# Nanobody design against a Serratia MarR family regulator

Target, a MarR family winged helix-turn-helix transcriptional regulator from Serratia: MKNNVKNSNDMFDCEAGILGYLLRKASGAYKQKMEKELSQYQITAPQFVIMSIISNFEGCSNADLARLALLTPQTVSLILVRLEKLELIERLPHPRYKRVQIIKLSTHGESLFASCDKVINKLESTLEDEFSADEIKVIRRWLGKIISE

Starting nanobody (VHH), numbered sequentially along the chain: QVQLQESGGGLVMTGGSLRLSCAVSGRTSDINALAWFRQAPGKEREFVSGMLRHFGITYSADSVKDRFTISRDKTKNTVYLQMNSLKPEDTAVYYCAAKDSSSSSAISSRGGGNYWGQGTQVTVSS

A model of the two together, with the target as the first chain:
């Protein structure tokens, strides 16, 4: 027998649950899958996000990185220290403005990032399995509605 | 292998708005960043706004960050640049650019894109 008993918190059956509740649970489940995939490379999700930004946007300050990654500046600083210690990033002169330094991924950092990117792309593609393009379009519209409110 | 085609340029009055489109076709699965650049007459091409494949993260040049917004419609493989509060100094040819994993250069750098569109003219008049 499915348990219809609920406490004041989260005992509702997810098969009958309201969409907001299901959205919360799905988000948590996906986050855990993402962290599991990245753990094989000893990279956390916040570290992967910072590496993505560094790989593509020159000249970001710690404040820029924090804003773009939705992290505190202190967390960004700790991430950069860790990535530097692992030799995944390096500081280089700007190609045009030699007094300006940029943070880039090292050669090892680019290789590791490419591996992480590949497994995350594969994980992302599974979200569309068993759904048509039109169904995915509806899902995107629904999620977009929620995000923009 | 990747083709980019801009559209939506034109003449607009100061303070007006315009939306540029960039159709992305070909082998798009390896594209990890997209951006808009612009080149005014007699000037070097400069970065305007870019977007990472993951997380919806965008980054814009300081001169436009409060006025221009990059976005993407993945189902149409189209990137947009919404340009608001246009000024005469925004007059330029606007280029769409893309980067794949074969490039180690940041998309925001002057030569950062692997693939470039033909450009679309935007003219902002007084």

The site was mostly helical, with a short loop at target Phe57 and Glu58. The binder's CDR2 covered a hydrophobic patch formed by target Phe48, Val49, Ile53, Phe57 and Leu68, while its CDR3 made backbone hydrogen bonds with target Asn56. All structures and binding effects described here were computed, and none was measured in the laboratory.

Each candidate was built on and compared with the current lead, initially the starting nanobody. Swaps always refer to binder residues.

## A33P/G50L/F55I/R110K

With A33P/G50L/F55I/R110K, predicted binding was sharply reduced, and no reliable binding pose emerged. Binder Ala33 had rested against target Asn56, and binder Phe55 against target Phe48 and Val49. Losing that aromatic ring or constraining CDR1 with proline may have hurt, but the swaps could not be separated.

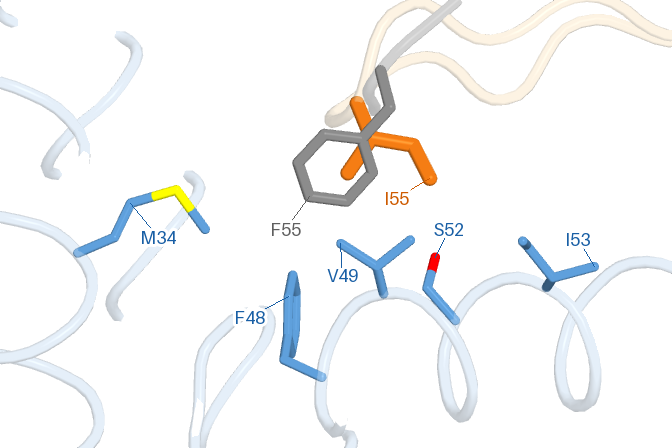
F55I (old side chain gray, new orange) beside target Phe48, Val49 and Ile53 (blue). Dashes in these pictures mark polar contacts in a single prediction; the description keeps to bonds found in a majority of the models.

## I107V

I107V left predicted binding essentially unchanged and was not kept. Like isoleucine, valine at this CDR3 position touched target Asn56 and Phe57 and kept the backbone hydrogen bond to Asn56. The extra methyl group therefore seemed dispensable.

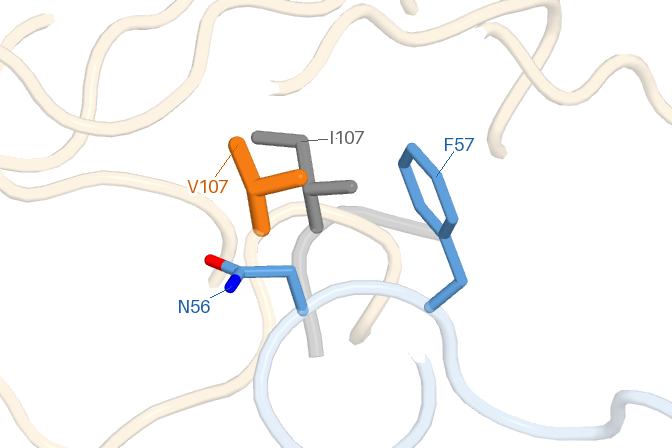
I107V with target Asn56 and Phe57.

## I57W/Y59R/S109D/R110L

The predicted effect of I57W/Y59R/S109D/R110L was negative. In CDR2, Trp57 hydrogen-bonded to the backbone of target Leu68 but gave up contact with target Ile53, while Arg59 stayed on target Phe57 and left Cys60. In CDR3, Asp109 put a negative charge near target Glu58. Repulsion and poorer packing may have outweighed the new hydrogen bonds.

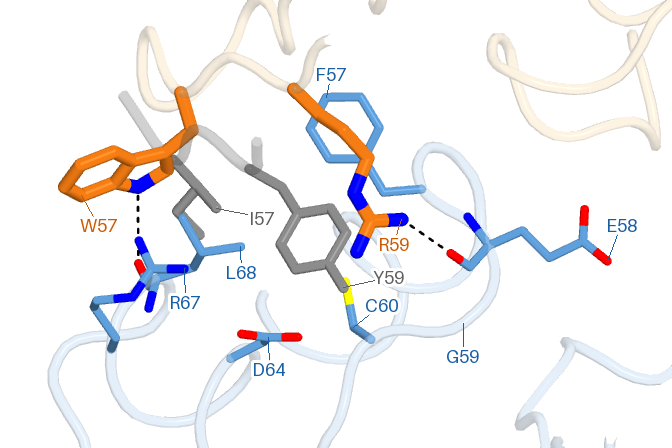
Y59R and I57W near target Phe57, Glu58 and Leu68.

## N32D/L52W/I57V/A106L

N32D/L52W/I57V/A106L had a strongly negative predicted effect, leaving no dependable pose. Binder Leu52 had nestled among target Ser52, Ile53, Asn56 and Phe57, and binder Ala106 had lain against Asn56 and the following loop. Larger side chains might have crowded either spot.

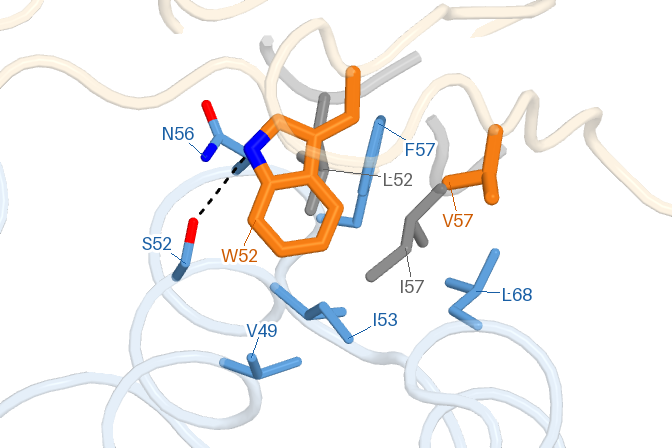
L52W and I57V with target Ile53, Phe57 and Leu68.

## G50N/L52W/R53E/Y59F

Predicted binding fell steeply with G50N/L52W/R53E/Y59F, and the complex could not be modelled with confidence. All these swaps lay in CDR2, where Leu52 and Tyr59 had both contacted target Phe57. The recurrence of Trp52 suggested a size limit there without proving one.

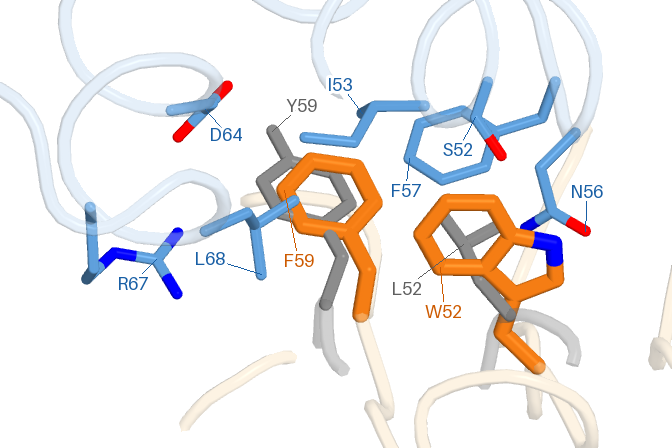
L52W and Y59F around target Asn56 and Phe57.

## H54L/K99R

H54L/K99R improved predicted binding and became the current lead. In CDR2, His54 had hydrogen-bonded to target Asp117 and Asn121, whereas Leu54 made hydrophobic contact with target Phe48 and Ile120.

In CDR3, Arg99 kept lysine's hydrogen bond to target Asn56, added bonding to Ser55 and formed a salt bridge with Glu110. Arginine's broad, charged tip can serve several partners at once. Either swap, or both, could have supplied the gain.

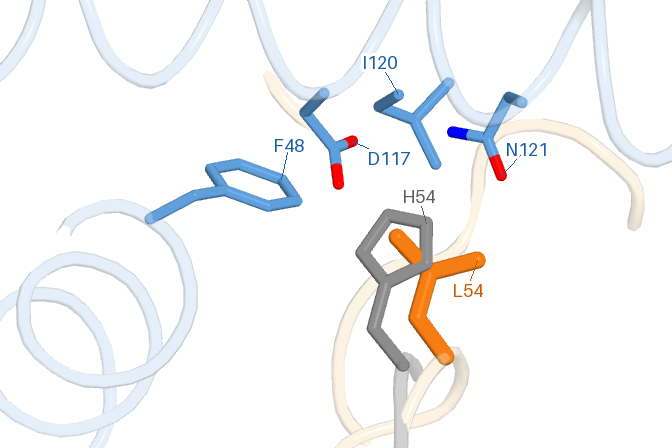
H54L among target Phe48, Asp117, Ile120 and Asn121.

## N32Y/L52F

For N32Y/L52F, the predicted effect was strongly negative. Tyr32 in CDR1 gained a hydrogen bond to target Asp117, but Phe52 lost leucine's contacts with target Ser52 and Ile53. Binder Phe55 also came away from target Met34 and Phe48, suggesting that added bulk had lifted CDR2 off the hydrophobic patch.

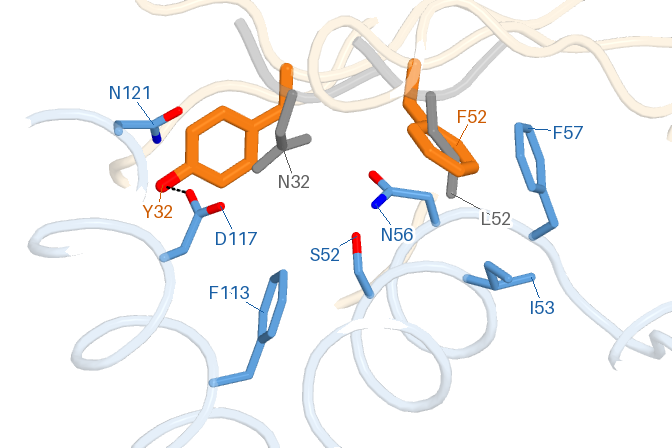
L52F and N32Y with target Ile53, Phe57 and Asp117.

## L52I

L52I had a positive predicted effect and was carried forward. Isoleucine touched the same target residues as leucine: Ser52, Ile53, Asn56 and Phe57. The contacts therefore did not explain the gain, though branching closer to the backbone may have given a better fit at the same size.

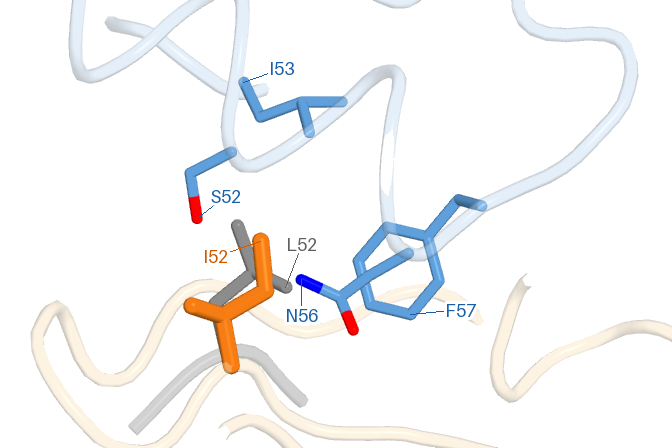
L52I beside target Ser52, Ile53, Asn56 and Phe57.

## R99E/I107Y

R99E/I107Y greatly reduced predicted binding. Glu99 lost arginine's hydrogen bonds to target Ser55 and Asn56 and, being acidic, could not pair with target Glu110. Tyr107 made no lasting contact, so the backbone hydrogen bond from this position to target Asn56 disappeared too. Much of CDR3's hold seemed to have gone.

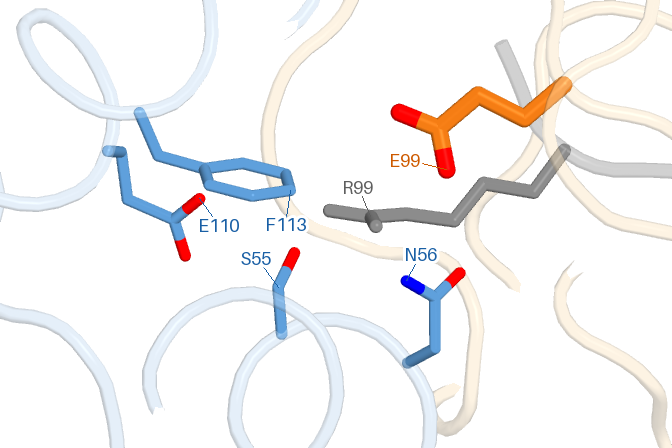
R99E near target Ser55, Asn56 and Glu110.

## A33K/A106L

Predicted binding was much reduced by A33K/A106L. Lys33 gained a hydrogen bond to target Ser55, but Leu106 lost alanine's contacts with target Asn56 and Glu58. Binder Arg99 also lost its bonds to target Asn56 and Glu110. This region probably had little room for longer side chains.

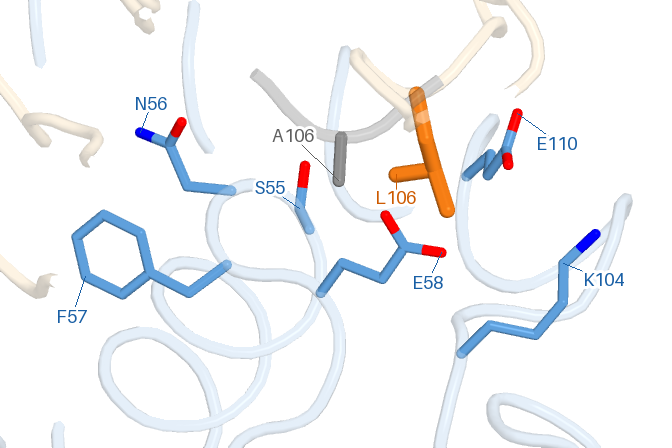
A106L near target Asn56, Phe57 and Glu58.

## Y59G

On its own, Y59G had a large negative predicted effect. Tyrosine had covered target Phe57 and Cys60, while glycine only grazed target Leu68. Binder Ile52 and Phe55 also lost touch with target Ser52. A side chain here apparently helped seat CDR2, although glycine's flexibility may also have mattered.

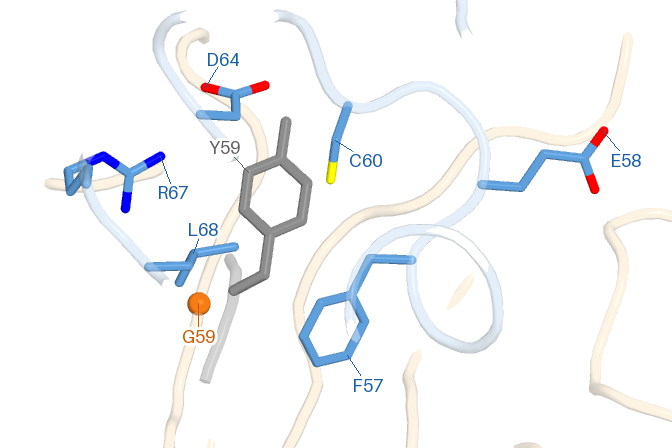
Y59G with target Phe57, Cys60 and Leu68.

## I57F/Y59F

With I57F/Y59F, predicted binding dropped substantially. Binder Phe57 kept contact with target Ile53 and Leu68 and added Val49, while binder Phe59 retained tyrosine's partners. The contacts offered little explanation, except that binder Ile52 left target Ser52, a possible sign of crowding.

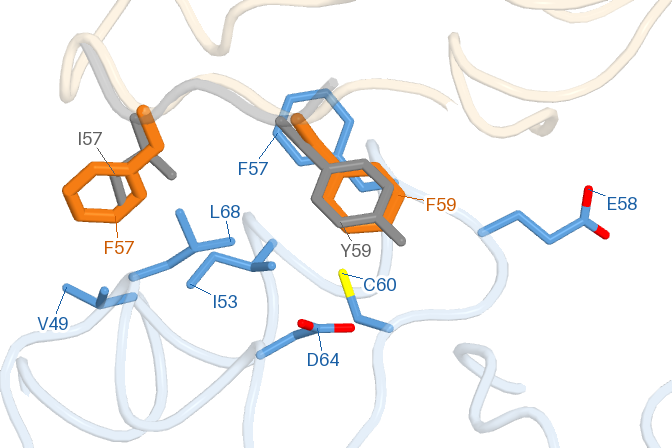
I57F and Y59F beside target Val49, Ile53, Phe57 and Leu68.

## S29N/N32I/Y59D/S109N

The predicted effect of S29N/N32I/Y59D/S109N was positive, making this candidate the current lead. In CDR1, Ile32 traded a hydrogen bond to target Asp117 for hydrophobic contact with target Phe113, while Asn29 remained peripheral. Asp59 lay against target Phe57 and Leu68, so that position did not require a ring.

Asn109 hydrogen-bonded to target Glu58, which serine had only brushed. A neutral amide plausibly suited this acidic neighbor better than the earlier aspartate, though no swap was isolated.

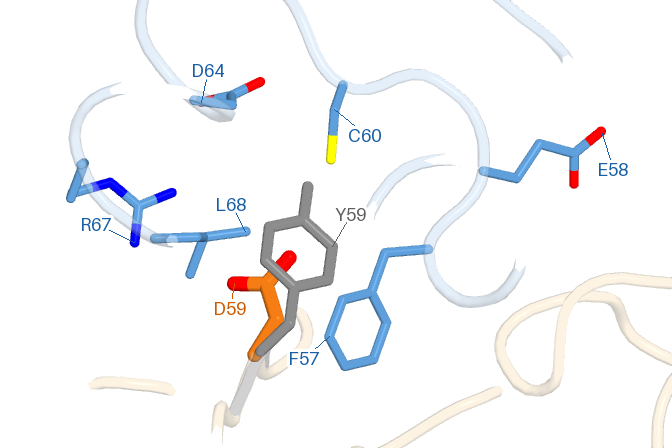
Y59D near target Phe57, Cys60 and Leu68.

## D59K/S105F

D59K/S105F made no appreciable difference to predicted binding and was set aside. Lys59 still touched target Phe57, with Cys60 replacing Leu68 as a partner, and Phe105 only skimmed target Ser55, as serine had. Reaching target Phe57 appeared to matter more at position 59 than the sign of the charge.

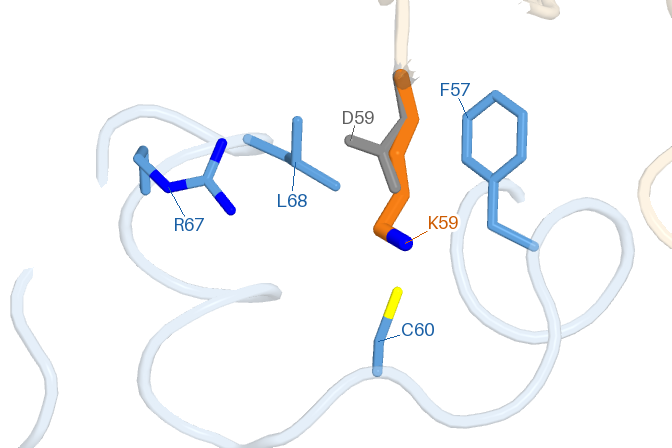
D59K with target Phe57, Cys60 and Leu68.

## N29S/A33V/F55S/A106I

N29S/A33V/F55S/A106I cut predicted binding severely and yielded no trustworthy pose. Binder Phe55 had spanned target Met34, Phe48, Val49 and Ser52, a largely nonpolar surface that serine would cover poorly. Enlarging both alanines beside target Asn56 may have added to the loss.

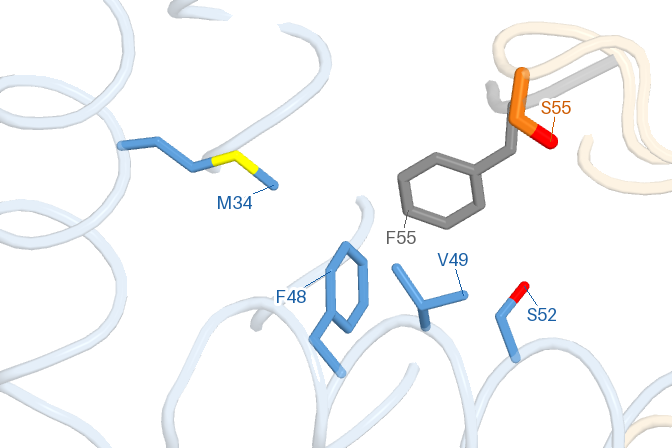
F55S, overlaid on the earlier design's pose, with target Met34, Phe48, Val49 and Ser52.

## A33K/G50E/I52V/I57T

For A33K/G50E/I52V/I57T, the predicted effect was heavily negative, and the binder shifted position. Val52 no longer reached target Ser52 or Ile53, and Thr57 lost target Ile53 and Leu68. Lys33 bonded to the backbone of target Asn56, Glu50 found no stable partner, and binder Leu54 left target Phe48 and Ile120. The smaller CDR2 side chains may have underfilled the patch.

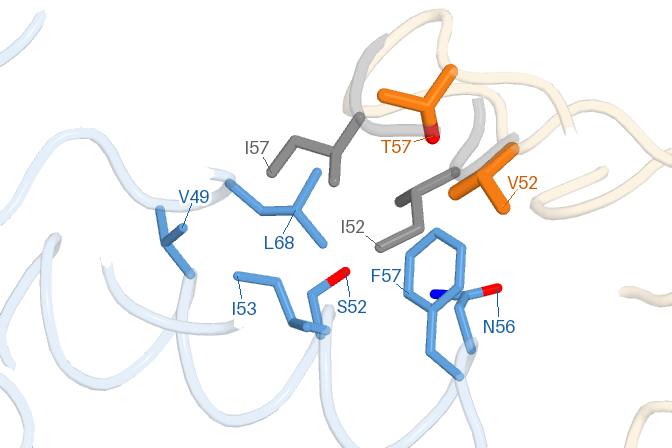
I52V and I57T around target Ile53, Phe57 and Leu68.

## R53Q/S101Y

Predicted binding was about the same with R53Q/S101Y, so the current lead stayed. Tyr101 in CDR3 gained a hydrogen bond to target Asp117 and contact with Lys118. However, Gln53 lost arginine's hydrogen bond to target Asn121, and binder Lys74 lost its salt bridge with target Glu128. These gains and losses may have cancelled.

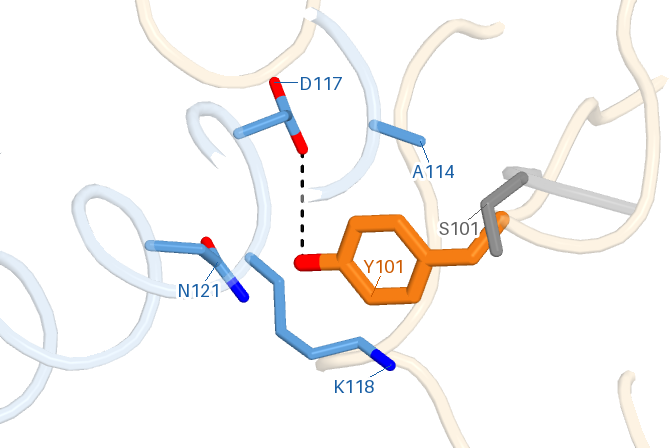
S101Y beside target Asp117 and Lys118.

## The resulting design

The best design overall carried S29N/N32I/L52I/H54L/Y59D/K99R/S109N. Its predicted binding was greatly improved over the start, and its interface was modelled with confidence.

Sequence: QVQLQESGGGLVMTGGSLRLSCAVSGRTNDIIALAWFRQAPGKEREFVSGMIRLFGITDSADSVKDRFTISRDKTKNTVYLQMNSLKPEDTAVYYCAARDSSSSSAISNRGGGNYWGQGTQVTVSS

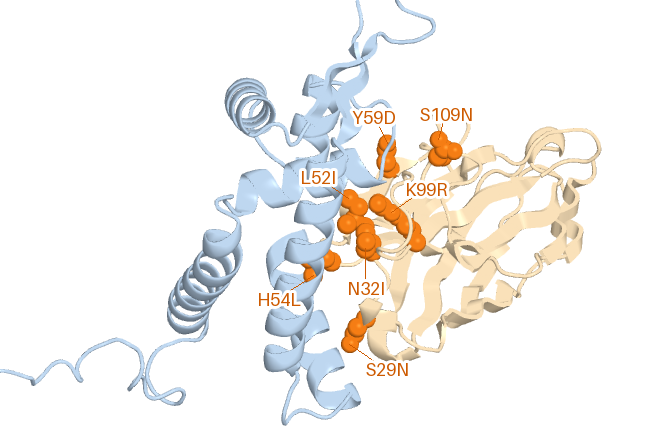
The whole final complex, with the target pale blue, the binder pale orange and side chains that differ from the start as orange spheres.

## What this target wants from a binder

The predictions favored closely fitted hydrophobic side chains in CDR2: Ile52 and Ile57 against target Ile53, Leu54 against target Phe48 and Ile120, and Phe55 over target Met34, Phe48 and Val49. Binder position 59 needed a side chain that reached target Phe57, with either charge tolerated. Only the preferences for isoleucine over leucine at 52 and against glycine at 59 came from single swaps.

Around target Asn56, the favored arrangement was small alanines at binder 33 and 106, isoleucine or valine at 107, and backbone hydrogen bonds from 107 and 108. The best design also offered Arg99 to target Ser55, Asn56 and Glu110, Asn109 to target Glu58, and Ile32 to target Phe113.

The predictions argued against aromatic rings at binder 52, 57 or 107, smaller residues at 52, 55 or 57, larger ones at 33 or 106, and acids at 99 or 109, though these appeared only in combinations. New hydrogen bonds did not rescue predicted binding when the central packing was lost.